# Editing a nanobody against a cyanobacterial NUDIX hydrolase

The nanobody in this tutorial covers a patch where helices meet a strand on a NUDIX hydrolase from Cyanophyceae. The surface mixes hydrophobic side chains with acidic ones. All structures and outcomes described here are computed by a structural model, so they are plausible predictions that no measurement has verified.

The target sequence, which may be one domain of the protein: VVIVTIQAGKFLLPIPTYRPGVGEATLDFPGGRVNSEQTPITAVPGILSRELGVSEEAIANLTPLNSTGWAINSSFSNQYLYGFVAELDPTVAVNPNRIGITYPTTSAGIHSLLQDLTCLQCRAVLLEWQSQRIIAEG

The starting nanobody: QVQLQESGGGLVQPGGSLRLSCAASGSISSSYTAGWYRQVPGKERELVATIFVKGFTYFADSARGRFTISRGNAKNTVYLQMNNLKPEDTAVYYCWSRDARDDDDETWGQGTQVTVSS

The two are predicted to dock like this:
């Protein structure tokens, strides 16, 4: 699961976390594995609590970005990616010590965020969000 | 501590309707996410519907447009209204809840059988 998290016109990203696979800390959207007893959407509040310190009561809406999972690497893995948009209540304060960086949801902000995201899953989810937003606006 | 009791299951003809109820008792929080899962024997449980703390809802594709989920006035009961039922909706339906303040505090009901058959 990877979650595009938005509050008051800004993407919210957690403090970069060390990723052993690439040998450095990377900037990633909130994300995580889903327990076998949960479906992806019901796991979203727990991931946001763990990664951003956001309580479930702060989540104003959740929207799936895909109806079925996207294969992460069809040649090597049967793992699937589920993407979501979480819209946070703009009146609820988020703990600034849990936020690594924010980007505006403008075209310039998306461009800057894409330059900083090196994880293919995070990039795919952001580009899907952008694609769906353009369709809705058009 | 929290206990969930489902009711309203039964036998119904295709195209019919049922309303499932999930009553919570015990040490229930004022804020909780609740939902319904269903399971056909030999298959994994699947999510049918969820109502989140702030009142927005989610439906599986198989349920969207036919089912609705709501809370009672006292907010200790969750309803699943199932319309235009099909034979493939036949399953054991489980109520599920999670306290908004504790992700590990999940509770499941015992299940209620729904059978859609002529």
């Amino acid at each position: 699961v990877v979650i595009v998290t938005i509050q008051a016109g800004k993407f919210l990203l957690p403090i970069p976390t060390y990723r052993p696979g690439v040998g450095e800390a990377t900037l990633d959207f909130p994300g995580g594995r889903v327990n076998s007893e949960q479906t992806p959407i019901t796991a979203v509040p727990g991931i946001l609590s763990r990664e951003l310190g956001v309580s479930e009561e702060a989540i104003a809406n959740l929207t799936p970005l895909n109806s079925t999972g996207w294969a992460i690497n069809s040649s090597f893995s049967n793992q699937y990616l589920y993407g979501f948009v979480a819209e946070l209540d703009p009146t609820v304060a988020v703990n600034p010590n849990r936020i690594g960086i924010t980007y505006p949801t403008t075209s310039a902000g998306i461009h800057s965020l894409l330059q900083d995201l090196t994880c293919l899953q995070c990039r795919a989810v952001l580009l899907e969000w952008q694609s769906q937003r353009i369709i809705a606006e058009g | 501590q929290v206990q969930l009791q489902e009711s309203g299951g039964g036998l119904v003809q295709p195209g019919g309707s049922l309303r499932l109820s999930c009553a919570a008792s015990g040490s229930i929080s004022s804020s909780y996410t609740a939902g319904w899962y269903r399971q056909v024997p030999g298959k994994e449980r699947e999510l049918v519907a969820t109502i989140f703390v702030k009142g927005f809802t989610y439906f599986a594709d198989s349920a969207r447009g036919r089912f609705t989920i709501s809370r009672g006035n006292a907010k200790n009961t969750v309803y699943l209204q199932m319309n235009n039922l099909k034979p493939e909706d036949t399953a054991v339906y489980y109520c599920w809840s999670r306290d908004a303040r504790d992700d590990d505090d999940e509770t499941w009901g015992q299940g209620t059988q729904v059978t859609v058959s002529s």

Residues are numbered sequentially along each chain, without an antibody numbering scheme.

In the starting model, the binder's CDR2 lies along the strand. Its Phe52 rests on target Leu62, its Phe56 spans target Ile59 through Leu62, and its Tyr58 meets target Ile41 and Pro64. Binder Leu47 and Trp96 cover target Thr42.

On the acidic side, target Glu56 accepts a hydrogen bond from binder Thr33 and forms a salt bridge with binder Arg98. Target Glu57 hydrogen-bonds to binder Ser31 and lies against binder Val53 and Lys54, and that lysine also pairs with target Asp89.

Each round edits the reference, meaning the best nanobody so far, and is compared with it.

## Round 1: positions 52, 58, 98 and 100

The edits are phenylalanine 52 to histidine, tyrosine 58 to leucine, arginine 98 to lysine and alanine 100 to valine. The variant is predicted to bind far worse.

The model cannot place it reliably, so its new contacts are unknown. Histidine brings polarity to a site facing target Leu62, and lysine may be unable to reach both target Glu56 and the Thr42 backbone as arginine does. The starting design remains the reference.

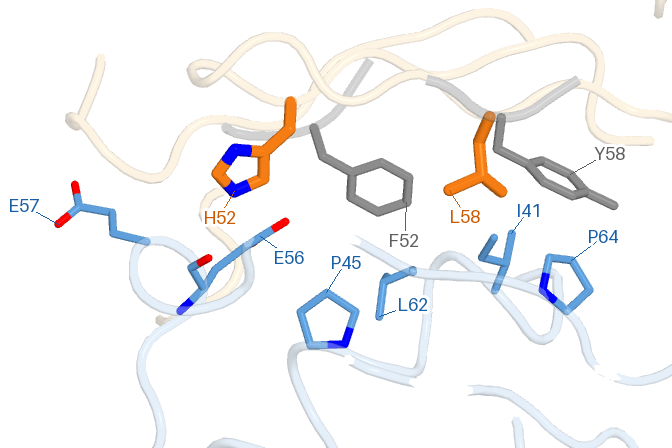
Tyrosine 58 to leucine and phenylalanine 52 to histidine, overlaid on the reference pose, with old side chains gray, new ones orange and target residues, including Ile41, Leu62 and Pro64, blue. Each close-up shows one of several predicted models, with close polar atoms joined by dashes; the description keeps to bonds found in a majority of the models.

## Round 2: positions 33, 56, 103 and 106

Changing threonine 33 to arginine, phenylalanine 56 to tryptophan, aspartate 103 to glutamate and glutamate 106 to alanine makes the modelled interface deteriorate sharply.

No dependable complex emerges. Although arginine complements the charge of target Glu56, it may not fit where the small threonine donates a hydrogen bond. Tryptophan may also sit differently on the strand.

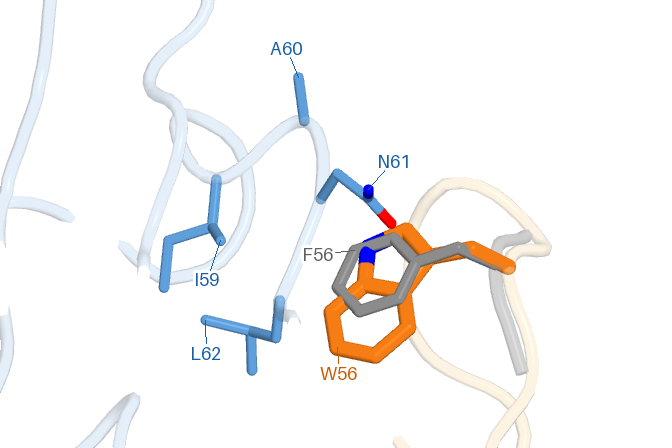
Phenylalanine 56 to tryptophan, overlaid on the reference pose beside target Ile59 through Leu62.

## Round 3: positions 33, 50, 53 and 58

This round takes threonine 33 to serine, threonine 50 to valine, valine 53 to isoleucine and tyrosine 58 to arginine. It underperforms heavily in silico.

The first three edits are chemically modest, while the last replaces the ring against target Ile41 and Pro64 with a flexible, charged chain. That makes arginine a plausible cause, though the variant's placement is too uncertain to tell.

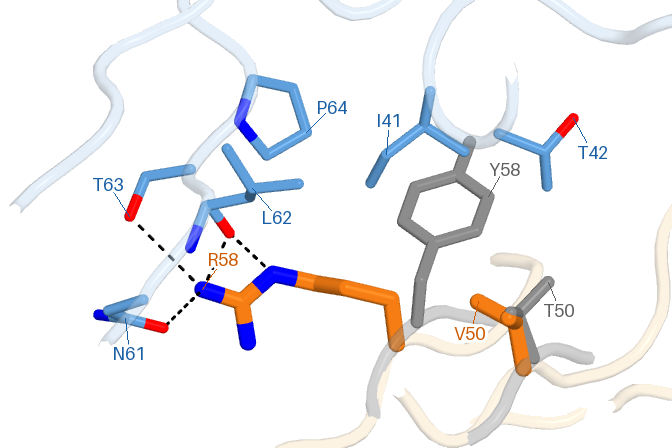
Tyrosine 58 to arginine and threonine 50 to valine, near target Ile41, Thr42 and Pro64.

## Round 4: positions 50, 53, 56 and 103

Together, threonine 50 to valine, valine 53 to leucine, phenylalanine 56 to leucine and aspartate 103 to threonine are predicted to weaken binding greatly.

Both leucines preserve hydrophobic character but alter shape, one beside target Glu56 and Glu57 and the other along the strand. The model finds no convincing fit, which suggests that hydrophobicity alone is insufficient here.

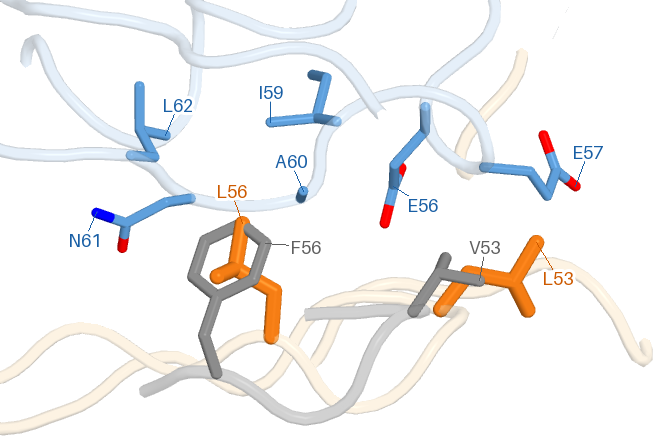
Phenylalanine 56 to leucine and valine 53 to leucine, with target Glu56, Glu57 and Ile59 through Leu62.

## Round 5: positions 33, 52 and 58

With threonine 33 to aspartate, phenylalanine 52 to leucine and tyrosine 58 to phenylalanine, the nanobody is predicted to bind much worse.

Its orientation is unresolved. Aspartate would put a negative charge beside target Glu56, possibly turning a hydrogen bond into repulsion, and leucine removes the ring that meets target Leu62. The effect of losing the tyrosine hydroxyl cannot be separated from these.

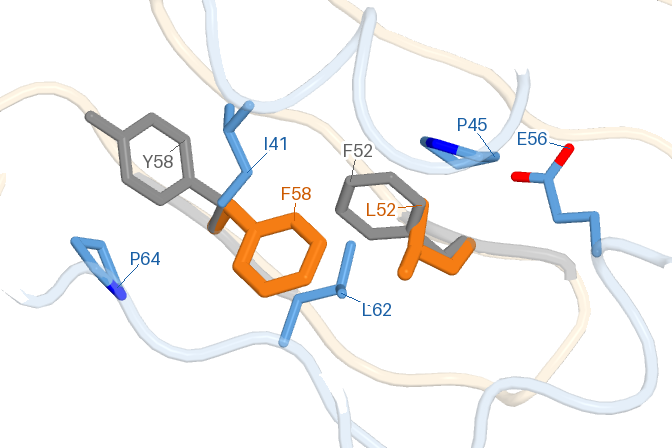
Phenylalanine 52 to leucine and tyrosine 58 to phenylalanine, superimposed on the reference pose near target Ile41, Leu62 and Pro64.

## Round 6: positions 34, 100, 103 and 106

The edits are alanine 34 to valine, alanine 100 to serine, aspartate 103 to leucine and glutamate 106 to aspartate. The variant outperforms the reference in silico.

Binder Ser100 settles against target Glu56, which alanine only grazes. Binder Leu103 keeps light contact with target Gly46 and Ser49 and also brushes target Pro45 and Glu56. Closer packing and less negative charge near that glutamate may explain the gain, despite the loss of binder Ser31's hydrogen bond to target Glu57. Binder Val34 and Asp106 make no consistent contact. All four edits carry forward.

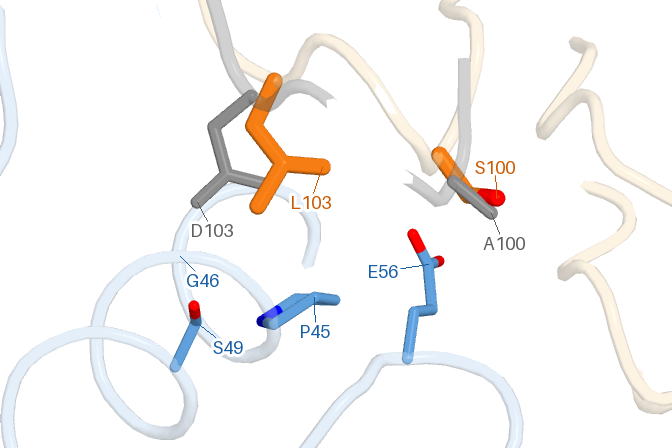
Aspartate 103 to leucine and alanine 100 to serine, with target Pro45, Gly46, Ser49 and Glu56.

## Round 7: positions 31 and 105

On changing serine 31 to lysine and aspartate 105 to lysine, the modelled interface improves.

Direct contacts do not explain this: binder residue 31 only skims target Glu57 before and after, and residue 105 has no stable partner. A more positive binder may simply suit this acidic patch. Both lysines join the reference.

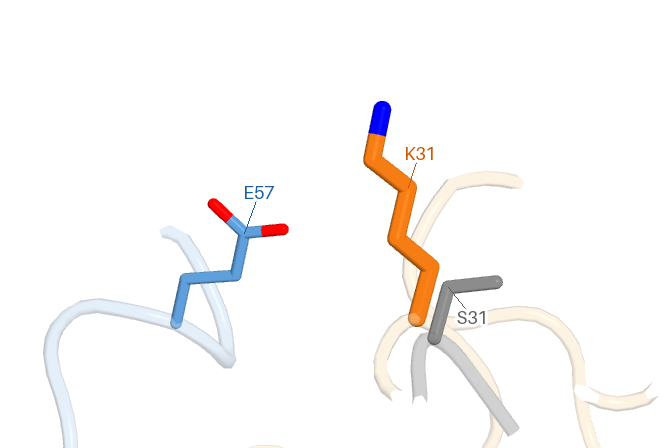
Serine 31 to lysine, beside target Glu57.

## Round 8: positions 52, 56 and 103

This round takes phenylalanine 52 to tyrosine, phenylalanine 56 to tryptophan and leucine 103 to tryptophan, and is predicted to weaken binding severely.

In the reference, binder Phe52 now nestles against target Ile41 and Leu62, and binder Leu103 rests on target Gly46. Every edit enlarges a side chain already in contact, so crowding could be why no reliable complex is found. The reference stays unchanged.

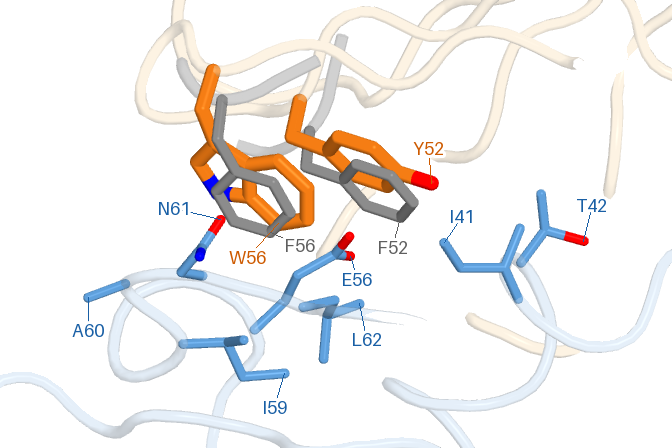
Phenylalanine 56 to tryptophan and phenylalanine 52 to tyrosine, laid onto the reference pose near target Ile41 and Ile59 through Leu62.

## Round 9: positions 54 and 56

A variant pairing lysine 54 to glutamate with phenylalanine 56 to methionine underperforms by a wide margin in silico.

The charge reversal would break the salt bridge to target Asp89 and set an acid beside target Glu57. Methionine trades a rigid ring for a flexible chain. Either could account for the model's failure to settle on a placement.

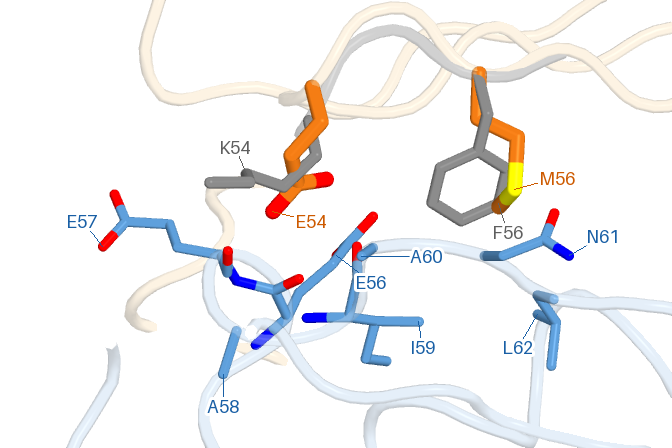
Phenylalanine 56 to methionine and lysine 54 to glutamate, with target Glu56 through Leu62.

## Round 10: positions 54, 56, 98 and 100

Next come lysine 54 to arginine, phenylalanine 56 to tyrosine, arginine 98 to methionine and serine 100 to asparagine. The modelled interface deteriorates drastically.

The new geometry is uncertain, but methionine cannot reproduce arginine's salt bridge to target Glu56 or its hydrogen bond to the target Thr42 backbone. That loss may matter more than the conservative edits at 54 and 56.

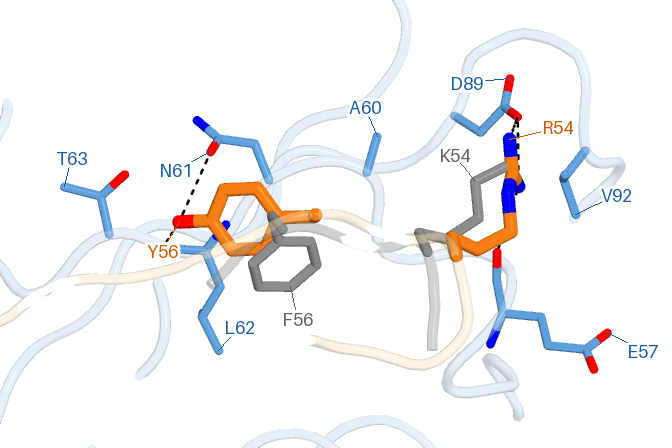
Lysine 54 to arginine and phenylalanine 56 to tyrosine, near target Glu57, Asn61, Leu62 and Asp89.

## Round 11: positions 53, 54, 56 and 58

After valine 53 to arginine, lysine 54 to leucine, phenylalanine 56 to histidine and tyrosine 58 to leucine, the design is predicted to bind far worse.

No trustworthy contacts can be read from it. Target Asp89 loses its charged partner, and two rings along the strand are replaced. An arginine near target Glu56 and Glu57 apparently cannot compensate.

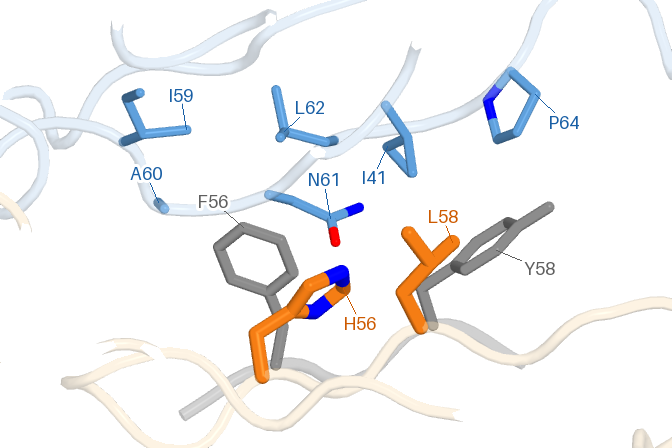
Phenylalanine 56 to histidine and tyrosine 58 to leucine, overlaid on the reference pose with target Ile41, Ile59 through Leu62 and Pro64.

## Round 12: positions 52, 56, 100 and 103

The edits are phenylalanine 52 to tyrosine, phenylalanine 56 to threonine, serine 100 to threonine and leucine 103 to isoleucine. In silico, the result underperforms badly.

Threonine is probably too short to cover target Ile59 through Leu62, while tyrosine adds a hydroxyl near hydrophobic target Ile41 and Leu62. Both ideas rest on the reference structure, since the variant's is unreliable.

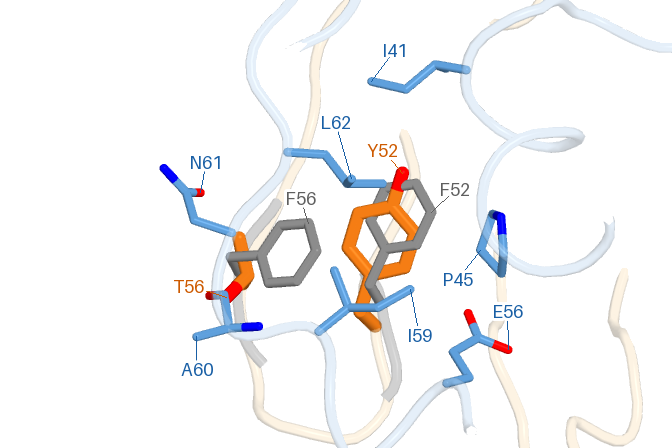
Phenylalanine 52 to tyrosine and phenylalanine 56 to threonine, superimposed on the reference pose by target Ile41 and Ile59 through Leu62.

## Round 13: positions 52, 58, 98 and 103

Combining phenylalanine 52 to tyrosine, tyrosine 58 to leucine, arginine 98 to lysine and leucine 103 to asparagine is predicted to weaken binding greatly.

The edits at 58 and 98 repeat those of round 1, and again the binder has no clear placement. Both rings that meet target Ile41 change together, which may disrupt that hydrophobic cluster.

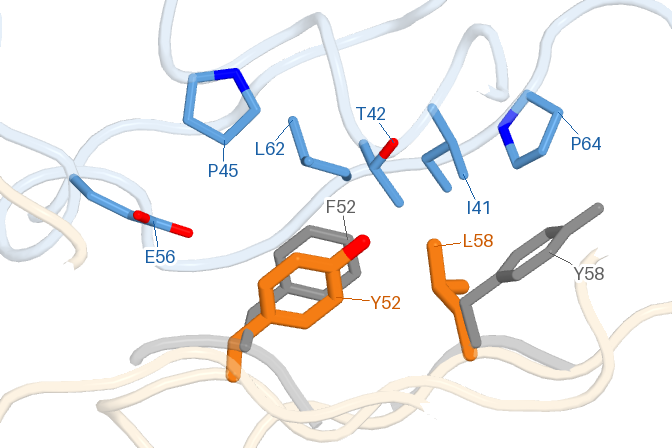
Phenylalanine 52 to tyrosine and tyrosine 58 to leucine, laid onto the reference pose near target Ile41, Leu62 and Pro64.

## Round 14: positions 52 and 103

With phenylalanine 52 to arginine and leucine 103 to glutamine, the modelled interface deteriorates steeply.

The complex is poorly defined. Burying a charge against target Ile41 and Leu62 would be costly, and polar glutamine may cover target Gly46 less well than leucine does.

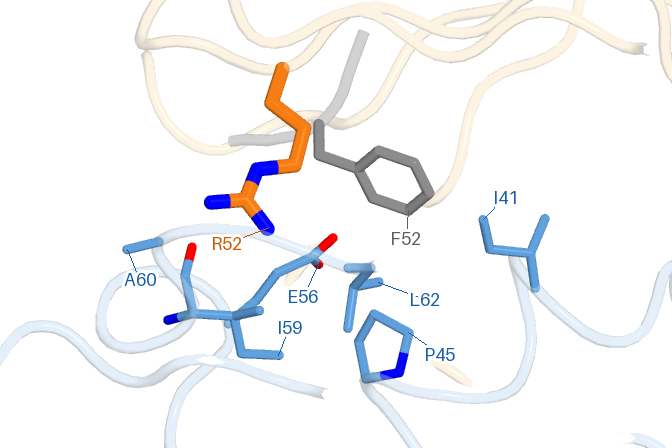
Phenylalanine 52 to arginine, overlaid on the reference pose among target Ile41, Pro45, Glu56 and Leu62.

## Round 15: positions 52, 56, 58 and 98

This round takes phenylalanine 52 to threonine, phenylalanine 56 to leucine, tyrosine 58 to histidine and arginine 98 to tryptophan. The variant is predicted to bind much worse.

All three CDR2 aromatics change, and the salt bridge to target Glu56 becomes impossible. Probably too little of the original interface survives for the model to position the binder.

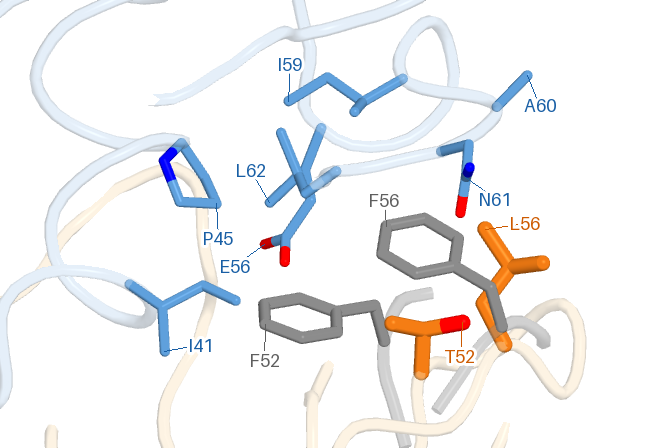
Phenylalanine 56 to leucine and phenylalanine 52 to threonine, set on the reference pose with target Ile41 and Ile59 through Leu62.

## Round 16: positions 56 and 100

Changing phenylalanine 56 to serine and serine 100 to threonine gives a design that underperforms severely in silico.

Serine offers little surface to the target strand, while threonine adds just a methyl group beside target Glu56. Loss of the ring seems the likelier cause, but there is no dependable structure, and binder Thr100 also appears in round 12.

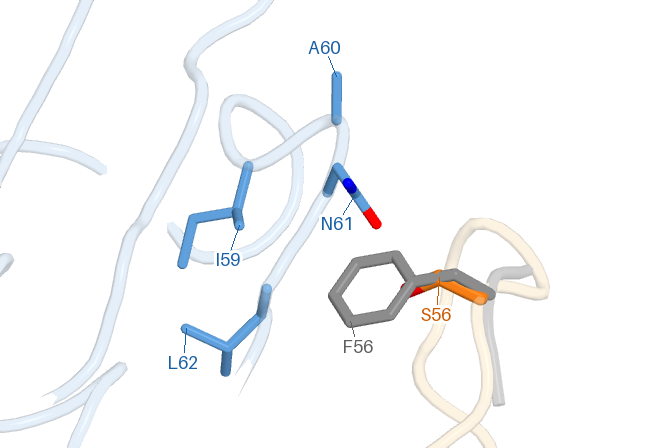
Phenylalanine 56 to serine, beside target Ile59, Ala60, Asn61 and Leu62.

## Round 17: positions 56, 58 and 103

Together, phenylalanine 56 to leucine, tyrosine 58 to leucine and leucine 103 to phenylalanine are predicted to weaken binding sharply.

The binding mode becomes uncertain even though all three new residues are hydrophobic. Branched leucines may match the strand and target Pro64 less well than flat rings, and a ring added near target Gly46 brings no rescue.

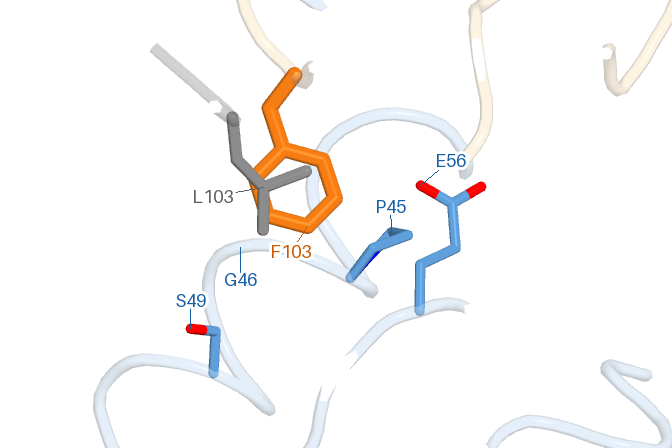
Leucine 103 to phenylalanine, with target Pro45, Gly46, Ser49 and Glu56.

## Round 18: positions 99, 101 and 106

After aspartate 99 to asparagine, arginine 101 to aspartate and aspartate 106 to serine, the design is predicted to bind better.

None of the replaced residues contacts the target consistently, nor do the new Asn99 and Ser106. Binder Asp101 lies near target Glu57, a normally unfavorable pairing of like charges. However, the unedited binder Ser100 gains a hydrogen bond to that same glutamate, so a small adjustment of CDR3 may outweigh the repulsion. All three edits are kept.

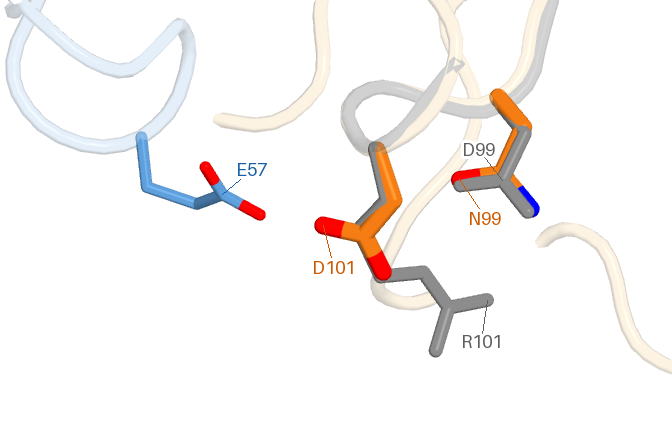
Arginine 101 to aspartate and aspartate 99 to asparagine, with target Glu57.

## The resulting design

The round 18 variant is the best overall. It carries the edits of rounds 6, 7 and 18 and is predicted to bind far better than the starting nanobody. Its confidently modelled interface also shows binder Lys31 in a salt bridge with target Glu57, and binder Tyr37 hydrogen-bonded to target Thr39.

Its sequence: QVQLQESGGGLVQPGGSLRLSCAASGSISSKYTVGWYRQVPGKERELVATIFVKGFTYFADSARGRFTISRGNAKNTVYLQMNNLKPEDTAVYYCWSRNSDDLDKSTWGQGTQVTVSS

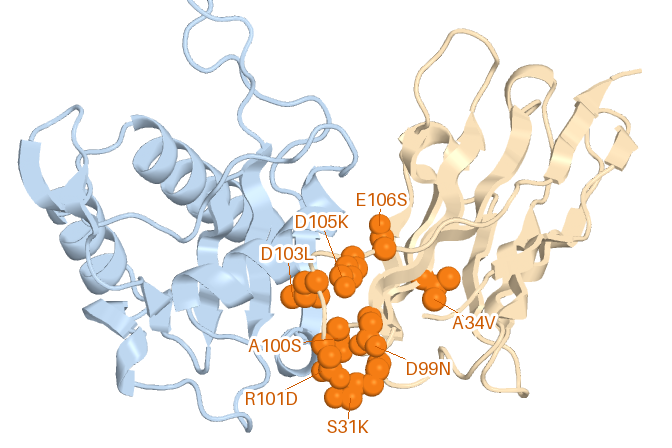
The whole final complex, with the target pale blue, the binder pale orange and side chains that differ from the start as orange spheres.

## What this target wants from a binder

The predictions favor an aromatic CDR2, with binder Phe52, Phe56 and Tyr58 covering target Ile41, Ile59 through Leu62, and Pro64. Every variant that alters one of these rings fares far worse, whether the replacement is aliphatic, polar or another aromatic. Edits always come in groups, so no single ring is shown to be indispensable.

Around that core, they favor positive charges and hydrogen-bond donors facing the target's acids: binder Thr33 and Arg98 at target Glu56, binder Lys31 and Ser100 at target Glu57, and binder Lys54 at target Asp89. Compact Val53, along with Leu47 and Trp96, supplies further packing from the binder.

The predicted gains come from the rim, in CDR1 and CDR3, through combinations that include a small polar residue at 100 and a leucine at 103 over target Pro45 and Gly46. The predictions argue against reshaping the CDR2 rings, placing acids at binder positions 33 or 54, or replacing binder Arg98.